# Designing a minibinder against an Acidobacteriota anti-sigma factor antagonist

An arginine sits in a loop at one edge of this site, offering both a positive charge and a long stem for nonpolar side chains to lean on. Beside it runs a helical surface of mixed hydrophobic and polar residues. The target is an anti-sigma factor antagonist from Acidobacteriota, possibly a single domain of it, and the binder has 63 residues. All structures and binding outcomes here are predicted by computer, not measured.

Target sequence: MRARAMQASVRQSGNATIVDVVGDIDLENSPRLRKTLLEALRQAPRVIVNLQQVGYIDSSGIASLVEGLKESQTRKTRFILFGLSKAAREVFRLTRLIHVFEVYETEEQALAA

Starting binder sequence: EEEEEEEANGVISPELRRLFASFVAAFSRDQRRWLIELLKEAISSDDEDDPTLREFYKFLKNF

A model of the two together, with the target as the first chain:
């Protein structure tokens, strides 16, 4: 699997900050994802990560999400994911990360949480 | 043919073992400790009997 450019952009939807991630997440770009997530968490009480346009995420990308979760626990903010790929969802299920993250299928569901 | 029998490295498949090893490389020691505690709070006792989860915990704890 080749690394591809990853883009993470930030927008507002109601009282939530949404981080739209596009592209594959791997060891080369996961630090940039982590930085974006941590900045959003410092500035918003609800951060929602849109993963619908992420085709591939490896364990380094998942570790960046875990770092975001840890930061959210420290800050007492909500850290919500939606749109996990089938592969990523399987990893979350096997490791039981699905039980510690708030994970939804759609943006509407994530906003209603 | 690279299919490994389950007994080669215990309970989990070679692909899953590789994934867990990748988590070791990607997580700091403090992240692993924090995650273990968080998972203990979120997981029922029924899940603690899952051999796949127990292997994941072993990777988290041994670093």

The arginine is target R96, initially surrounded by binder L39, I43, D47, D50 and L53. The binder's second helix lies along target S59, I62, V91, L94 and T95, and its third reaches V66, E67, L69, K70, L97 and V100. Each candidate is built from and compared with the parent sequence, the best design at that point. Changes always refer to the binder.

## L to W at position 39, L to F at position 53

Both leucines, in the third and fourth helices, rest against target R96. With aromatic rings in their place, computed binding holds level. W39 adds a hydrogen bond to the R96 backbone and F53 also reaches T95, but these additions bring no net benefit, and the parent sequence stays.

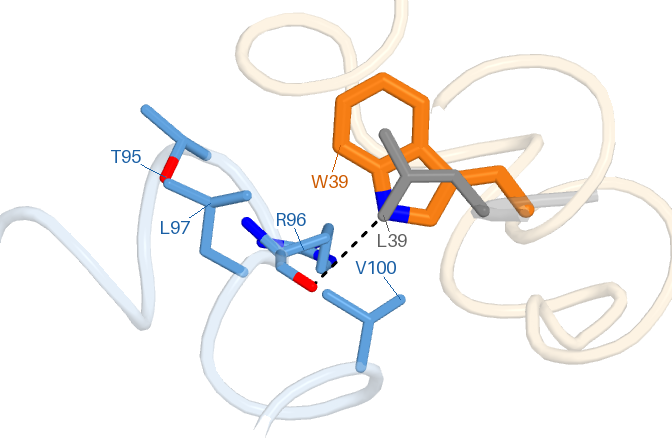
L to W at position 39 near target T95, R96, L97 and V100, with the old side chain gray, the new one orange and target residues blue. Each close-up shows one of several predicted models, with close polar atoms joined by dashes; the description keeps to bonds found in a majority of the models.

## L to S at position 53

Here the leucine against target R96 becomes small and polar. The candidate matches the parent sequence in silico and is not kept. S53 hydrogen-bonds to R96 while binder D50 loses its salt bridge there, so one polar interaction may simply replace another.

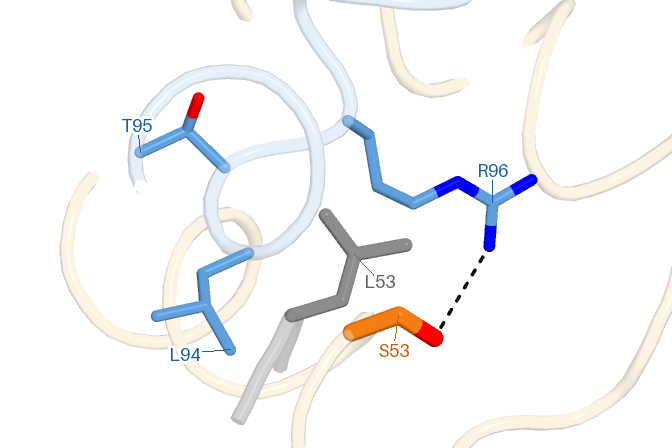
L to S at position 53, with target L94, T95 and R96.

## F to I at position 23, A to I at position 26, L to F at position 38

In the second helix, F23 contacts target S59, I62 and T95, and A26 grazes S59, S60 and A63. L38, in the third, meets V100. Computed binding goes down, and the candidate is dropped. No reliable binding arrangement emerges, so the cause cannot be traced to any one change.

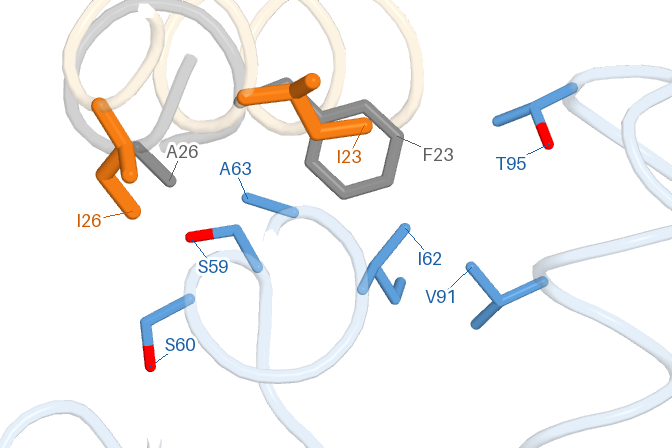
F to I at position 23 and A to I at position 26, with target S59, S60, I62, A63, V91 and T95.

## L to M at position 19

L19, in the second helix, sits against target V91. Methionine makes no appreciable difference in silico, and leucine stays. M19 keeps the same contact, suggesting that either flexible hydrophobic side chain can cover this valine.

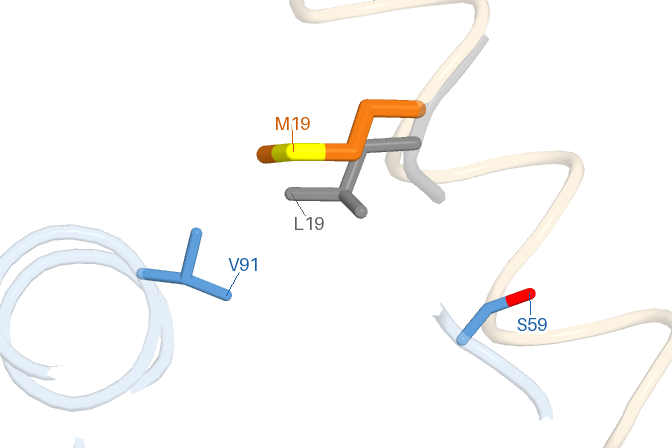
L to M at position 19, beside target S59 and V91.

## Q to T at position 31

Q31, early in the third helix, hydrogen-bonds to target E67. Threonine outperforms it in silico, and this candidate becomes the parent sequence. T31 lies against both E67 and K70 and hydrogen-bonds to each, although binder S22 loses a backbone hydrogen bond to S59. A hydroxyl can both donate and accept, which plausibly suits these oppositely charged neighbors.

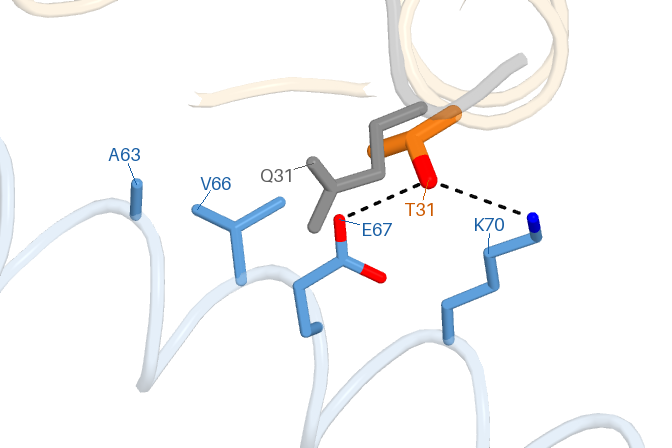
Q to T at position 31, with target A63, V66, E67 and K70.

## L to A at position 19, F to N at position 27, L to F at position 38

L19 now only brushes target S59 and V91, the loop residue F27 covers A63 and V66, and L38 meets V100. This combination underperforms severely in silico and is discarded, with no dependable model of the complex. Putting a polar amide over a nonpolar patch is a plausible cause, but the other changes may contribute.

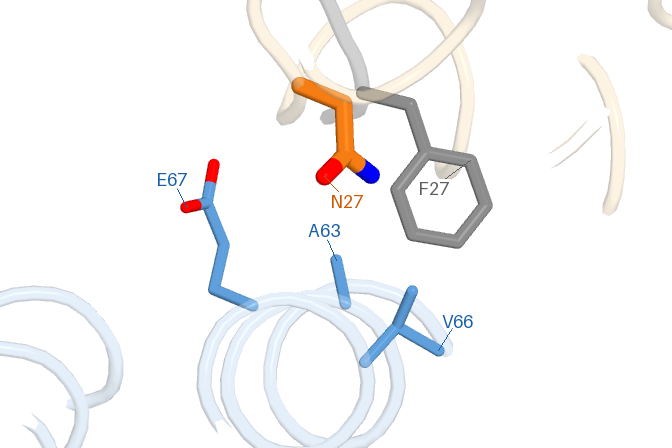
F to N at position 27, with target A63, V66 and E67.

## F to I at position 20, F to E at position 23, L to K at position 53

F20 touches target T95, F23 spans S59, I62, A63 and L97, and L53 meets T95 and R96. Computed binding falls steeply, so the parent sequence stands. The binder's placement is uncertain. Burying a glutamate among nonpolar residues or bringing a lysine near R96 could each be costly.

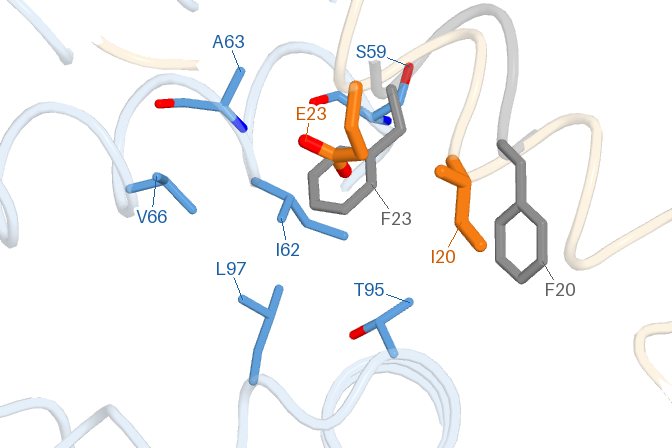
F to E at position 23 and F to I at position 20, with target S59, I62, A63, V66, T95 and L97.

## F to W at position 27, L to I at position 39, F to N at position 56

F27 lies over target A63 and V66, L39 against R96 and V100, and the fourth helix's F56 against T95. The candidate underperforms by a wide margin in silico and is set aside. It has no trustworthy docked structure. Crowding at position 27 or lost hydrophobic packing at 56 might be responsible.

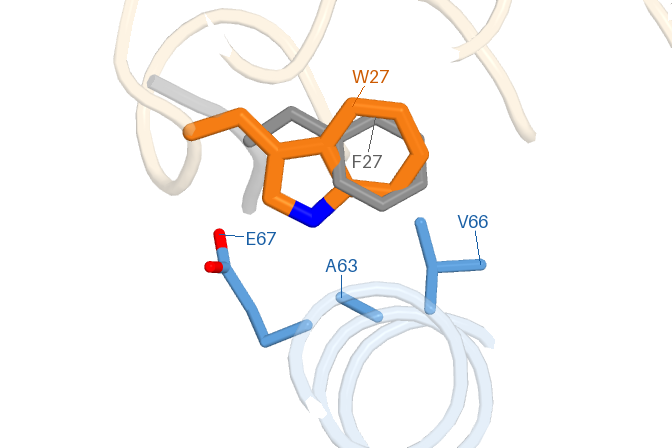
F to W at position 27, with target A63, V66 and E67.

## F to G at position 27, W to Q at position 34, D to W at position 47

F27 covers target A63 and V66. W34, in the third helix, lies along V66, L69 and K70 and hydrogen-bonds to Q73, while D47, in a loop, forms a salt bridge with R96. Computed binding drops sharply, and none of the changes is kept. The complex cannot be modelled with confidence, perhaps because two large rings and a charge pair disappear together.

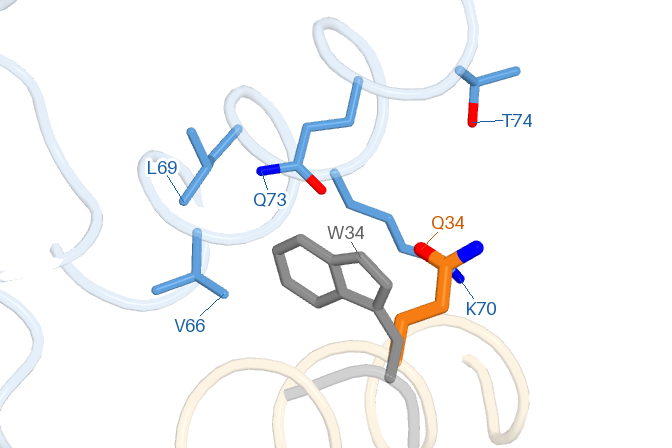
W to Q at position 34, overlaid on the parent sequence's pose, with target V66, L69, K70, Q73 and T74.

## L to F at position 38, F to L at position 56

L38 contacts target V100, and F56 contacts T95. The swap underperforms in silico and is not adopted. F38 reaches Q73 as well as V100, but L56 hardly meets T95, and the binder shifts, separating L39 and D47 from R96. Extra bulk at 38 or reduced bulk at 56 could drive the movement.

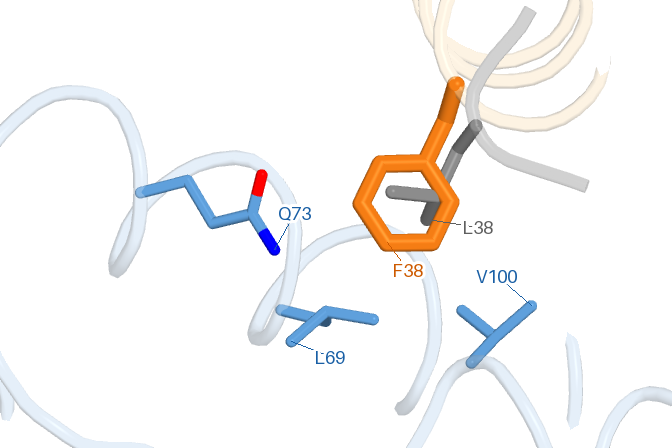
L to F at position 38, with target L69, Q73 and V100.

## A to M at position 26

A26 makes only glancing contact with target A63 and E67. Computed binding goes up with methionine, which is carried forward. M26 settles against S60 and A63, apparently filling space that alanine is too short to reach.

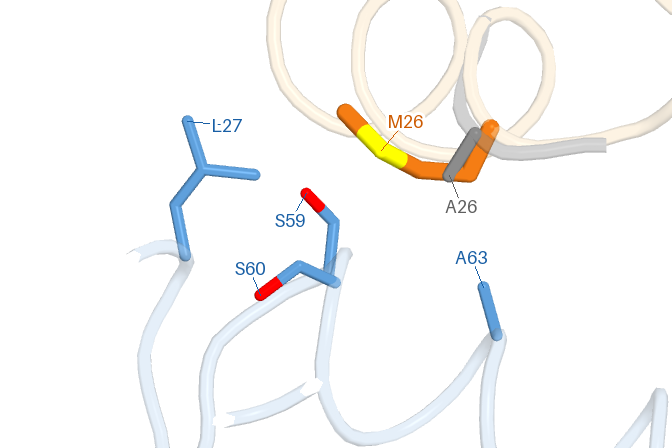
A to M at position 26, with target L27, S59, S60 and A63.

## F to I at position 23, S to D at position 28, D to L at position 46

F23 touches target S59, I62, A63, V66 and L97, while the loop residues S28 and D46 have no consistent partner. Together the changes outperform the parent sequence in silico, and all are kept. I23 covers just S59 and I62, D28 stays clear of the target, and L46 reaches H99. Binder T31 loses its hydrogen bond to E67. The new H99 contact may help, but no change can be credited alone. Isoleucine at 23 is evidently tolerated here, despite its part in an earlier decline.

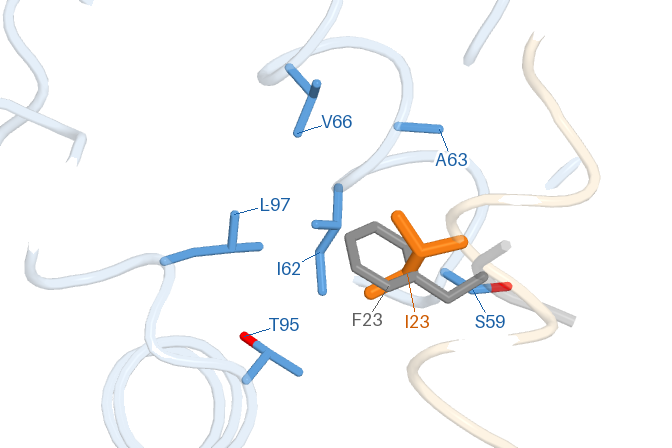
F to I at position 23, with target S59, I62, A63, V66, T95 and L97.

## W to F at position 34

W34 runs along target V66, L69, K70 and Q73, hydrogen-bonding to the last. Computed binding is essentially unmoved, so tryptophan remains. F34 gives up V66 and the hydrogen bond but keeps the rest, which suggests that ring packing matters more than the indole NH.

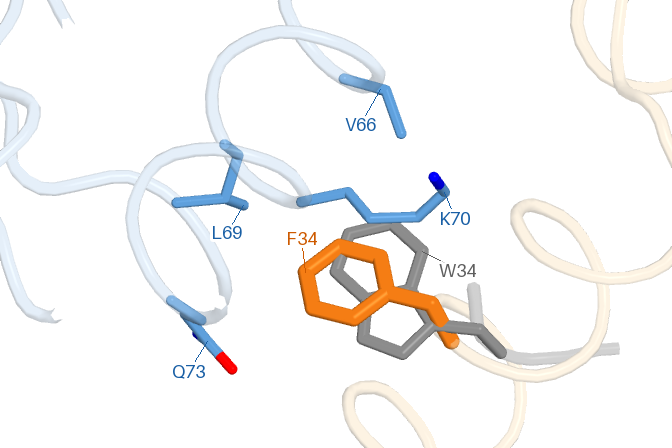
W to F at position 34, with target V66, L69, K70 and Q73.

## L to V at position 53

L53 leans on target R96. Valine performs about equally in silico and is not taken up. V53 has no lasting contact with the target, implying that the leucine's contact contributes little.

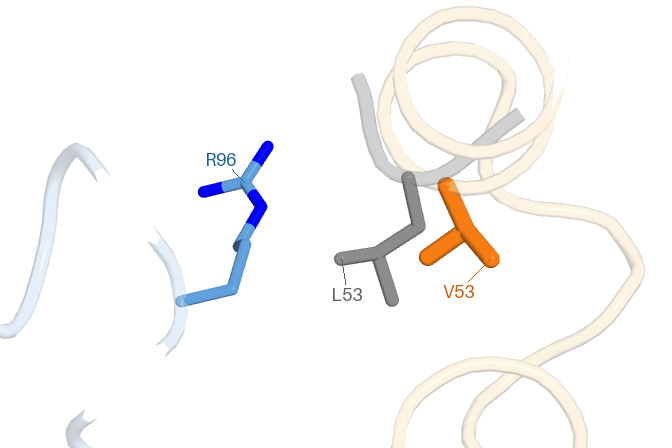
L to V at position 53, near target R96.

## E to S at position 3, M to F at position 26

E3, in the first helix, has no regular target contact, and M26 rests on target S60 and A63. Computed binding rises, making this the new parent sequence. F26 keeps both contacts and adds target L27 and S59, while binder S22 hydrogen-bonds to S59. The ring's broader coverage is the likelier explanation because S3 stays off the interface, though the changes are not tested separately.

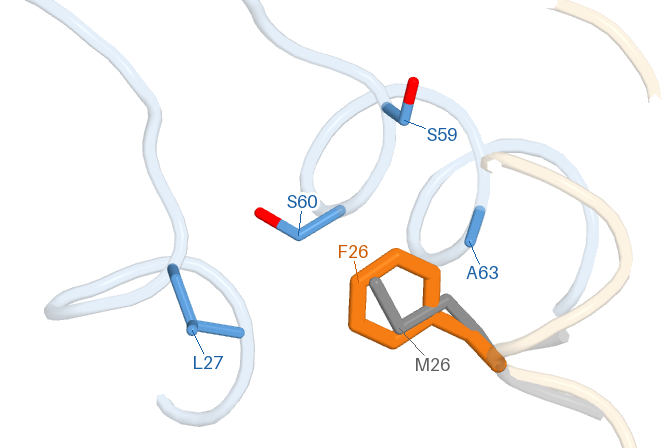
M to F at position 26, with target L27, S59, S60 and A63.

## L to M at position 46

L46 reaches from its loop to target H99. The candidate ties with the parent sequence in silico, and leucine is retained. M46 makes the same contact, so either nonpolar side chain seems adequate against the histidine ring.

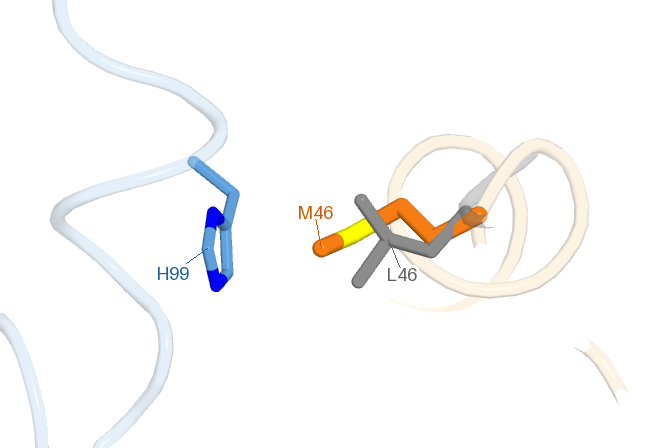
L to M at position 46, beside target H99.

## W to F at position 34, with F26 present

W34 still contacts target V66, L69, K70 and Q73, with its hydrogen bond to Q73. Once again computed binding is steady, and tryptophan stays. F34 loses V66 and that bond, while binder L38 gains contact with L69, possibly compensating for the smaller ring.

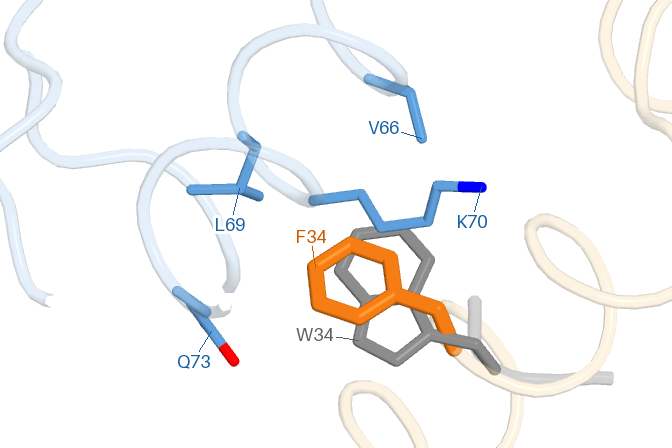
W to F at position 34, alongside target V66, L69, K70 and Q73.

## T to V at position 52

T52, in the fourth helix, only skims target R96. Replacing its hydroxyl with a methyl lowers computed binding, and threonine is kept. V52 presses against R96 and binder D50 gains a salt bridge to it, but L39 loses R96 and L97, and L35 loses V66. The loosening of third-helix packing may outweigh those gains.

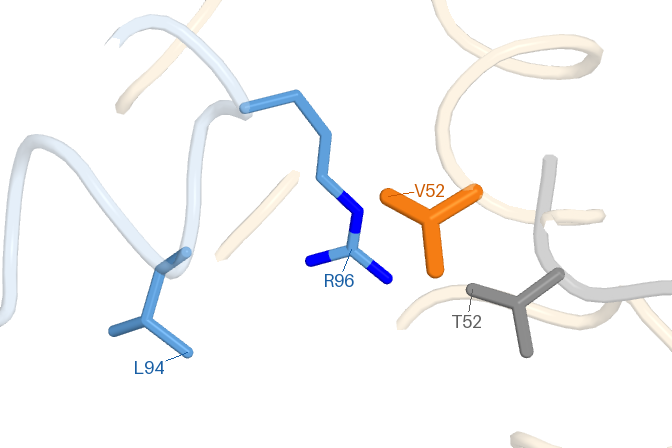
T to V at position 52, with the old binder overlaid on the new pose near target L94 and R96.

## L to A at position 53

This change trims the leucine against target R96 to a methyl group. The result is on a par in silico, leaving the parent sequence in place. A53 scarcely reaches R96, which fits the indifference seen with serine and valine.

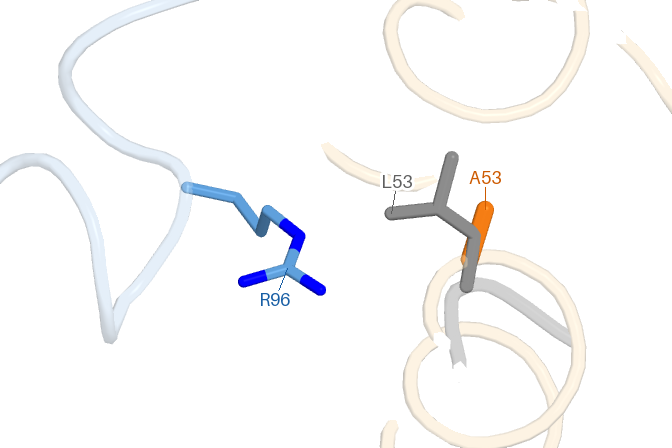
L to A at position 53, near target R96.

## What this target wants from a binder

The best design is the candidate that introduces S3 and F26, and it also carries I23, D28, T31 and L46. It far outperforms the starting binder in silico, with a confidently predicted interface.

Final binder sequence: EESEEEEANGVISPELRRLFASIVAFFDRDTRRWLIELLKEAISSLDEDDPTLREFYKFLKNF

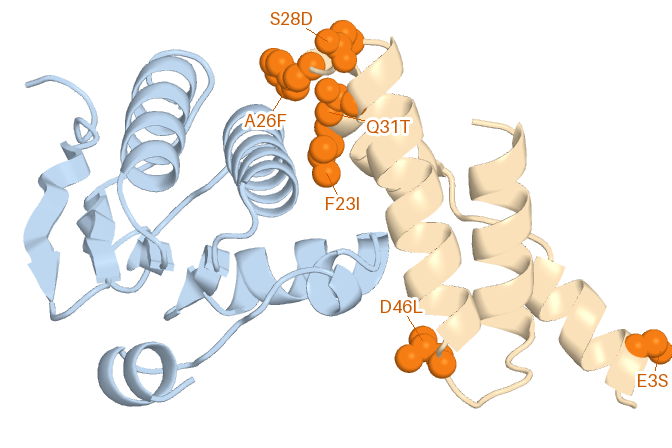
The whole final complex, with the target pale blue, the binder pale orange and side chains that differ from the start as orange spheres.

The predictions favor broad hydrophobic coverage of the target's helical face. Binder position 26 suits a large side chain over target S60 and A63, with phenylalanine also reaching target L27. Beside it, I23 covers S59, I62 and A63, and F27 covers A63, V66 and E67. Threonine is preferred to glutamine at 31, where it ends up hydrogen-bonded to K70. Position 34 accepts either tryptophan or phenylalanine along L69, K70 and Q73.

Toward the target's arginine loop, the models retain nonpolar binder residues: L16, L19, F20 and F56 around V91, L94 and T95, L38 on V100, L39 and I43 on R96, and leucine or methionine at 46 on H99. Position 53 tolerates small side chains, and extra contacts with R96 do not reliably improve computed binding.

The predictions argue against valine at 52. They also discourage replacing F27 or F56, putting phenylalanine at 38, glutamate at 23 or glutamine at 34, although these changes appear only in combinations and their individual costs remain uncertain.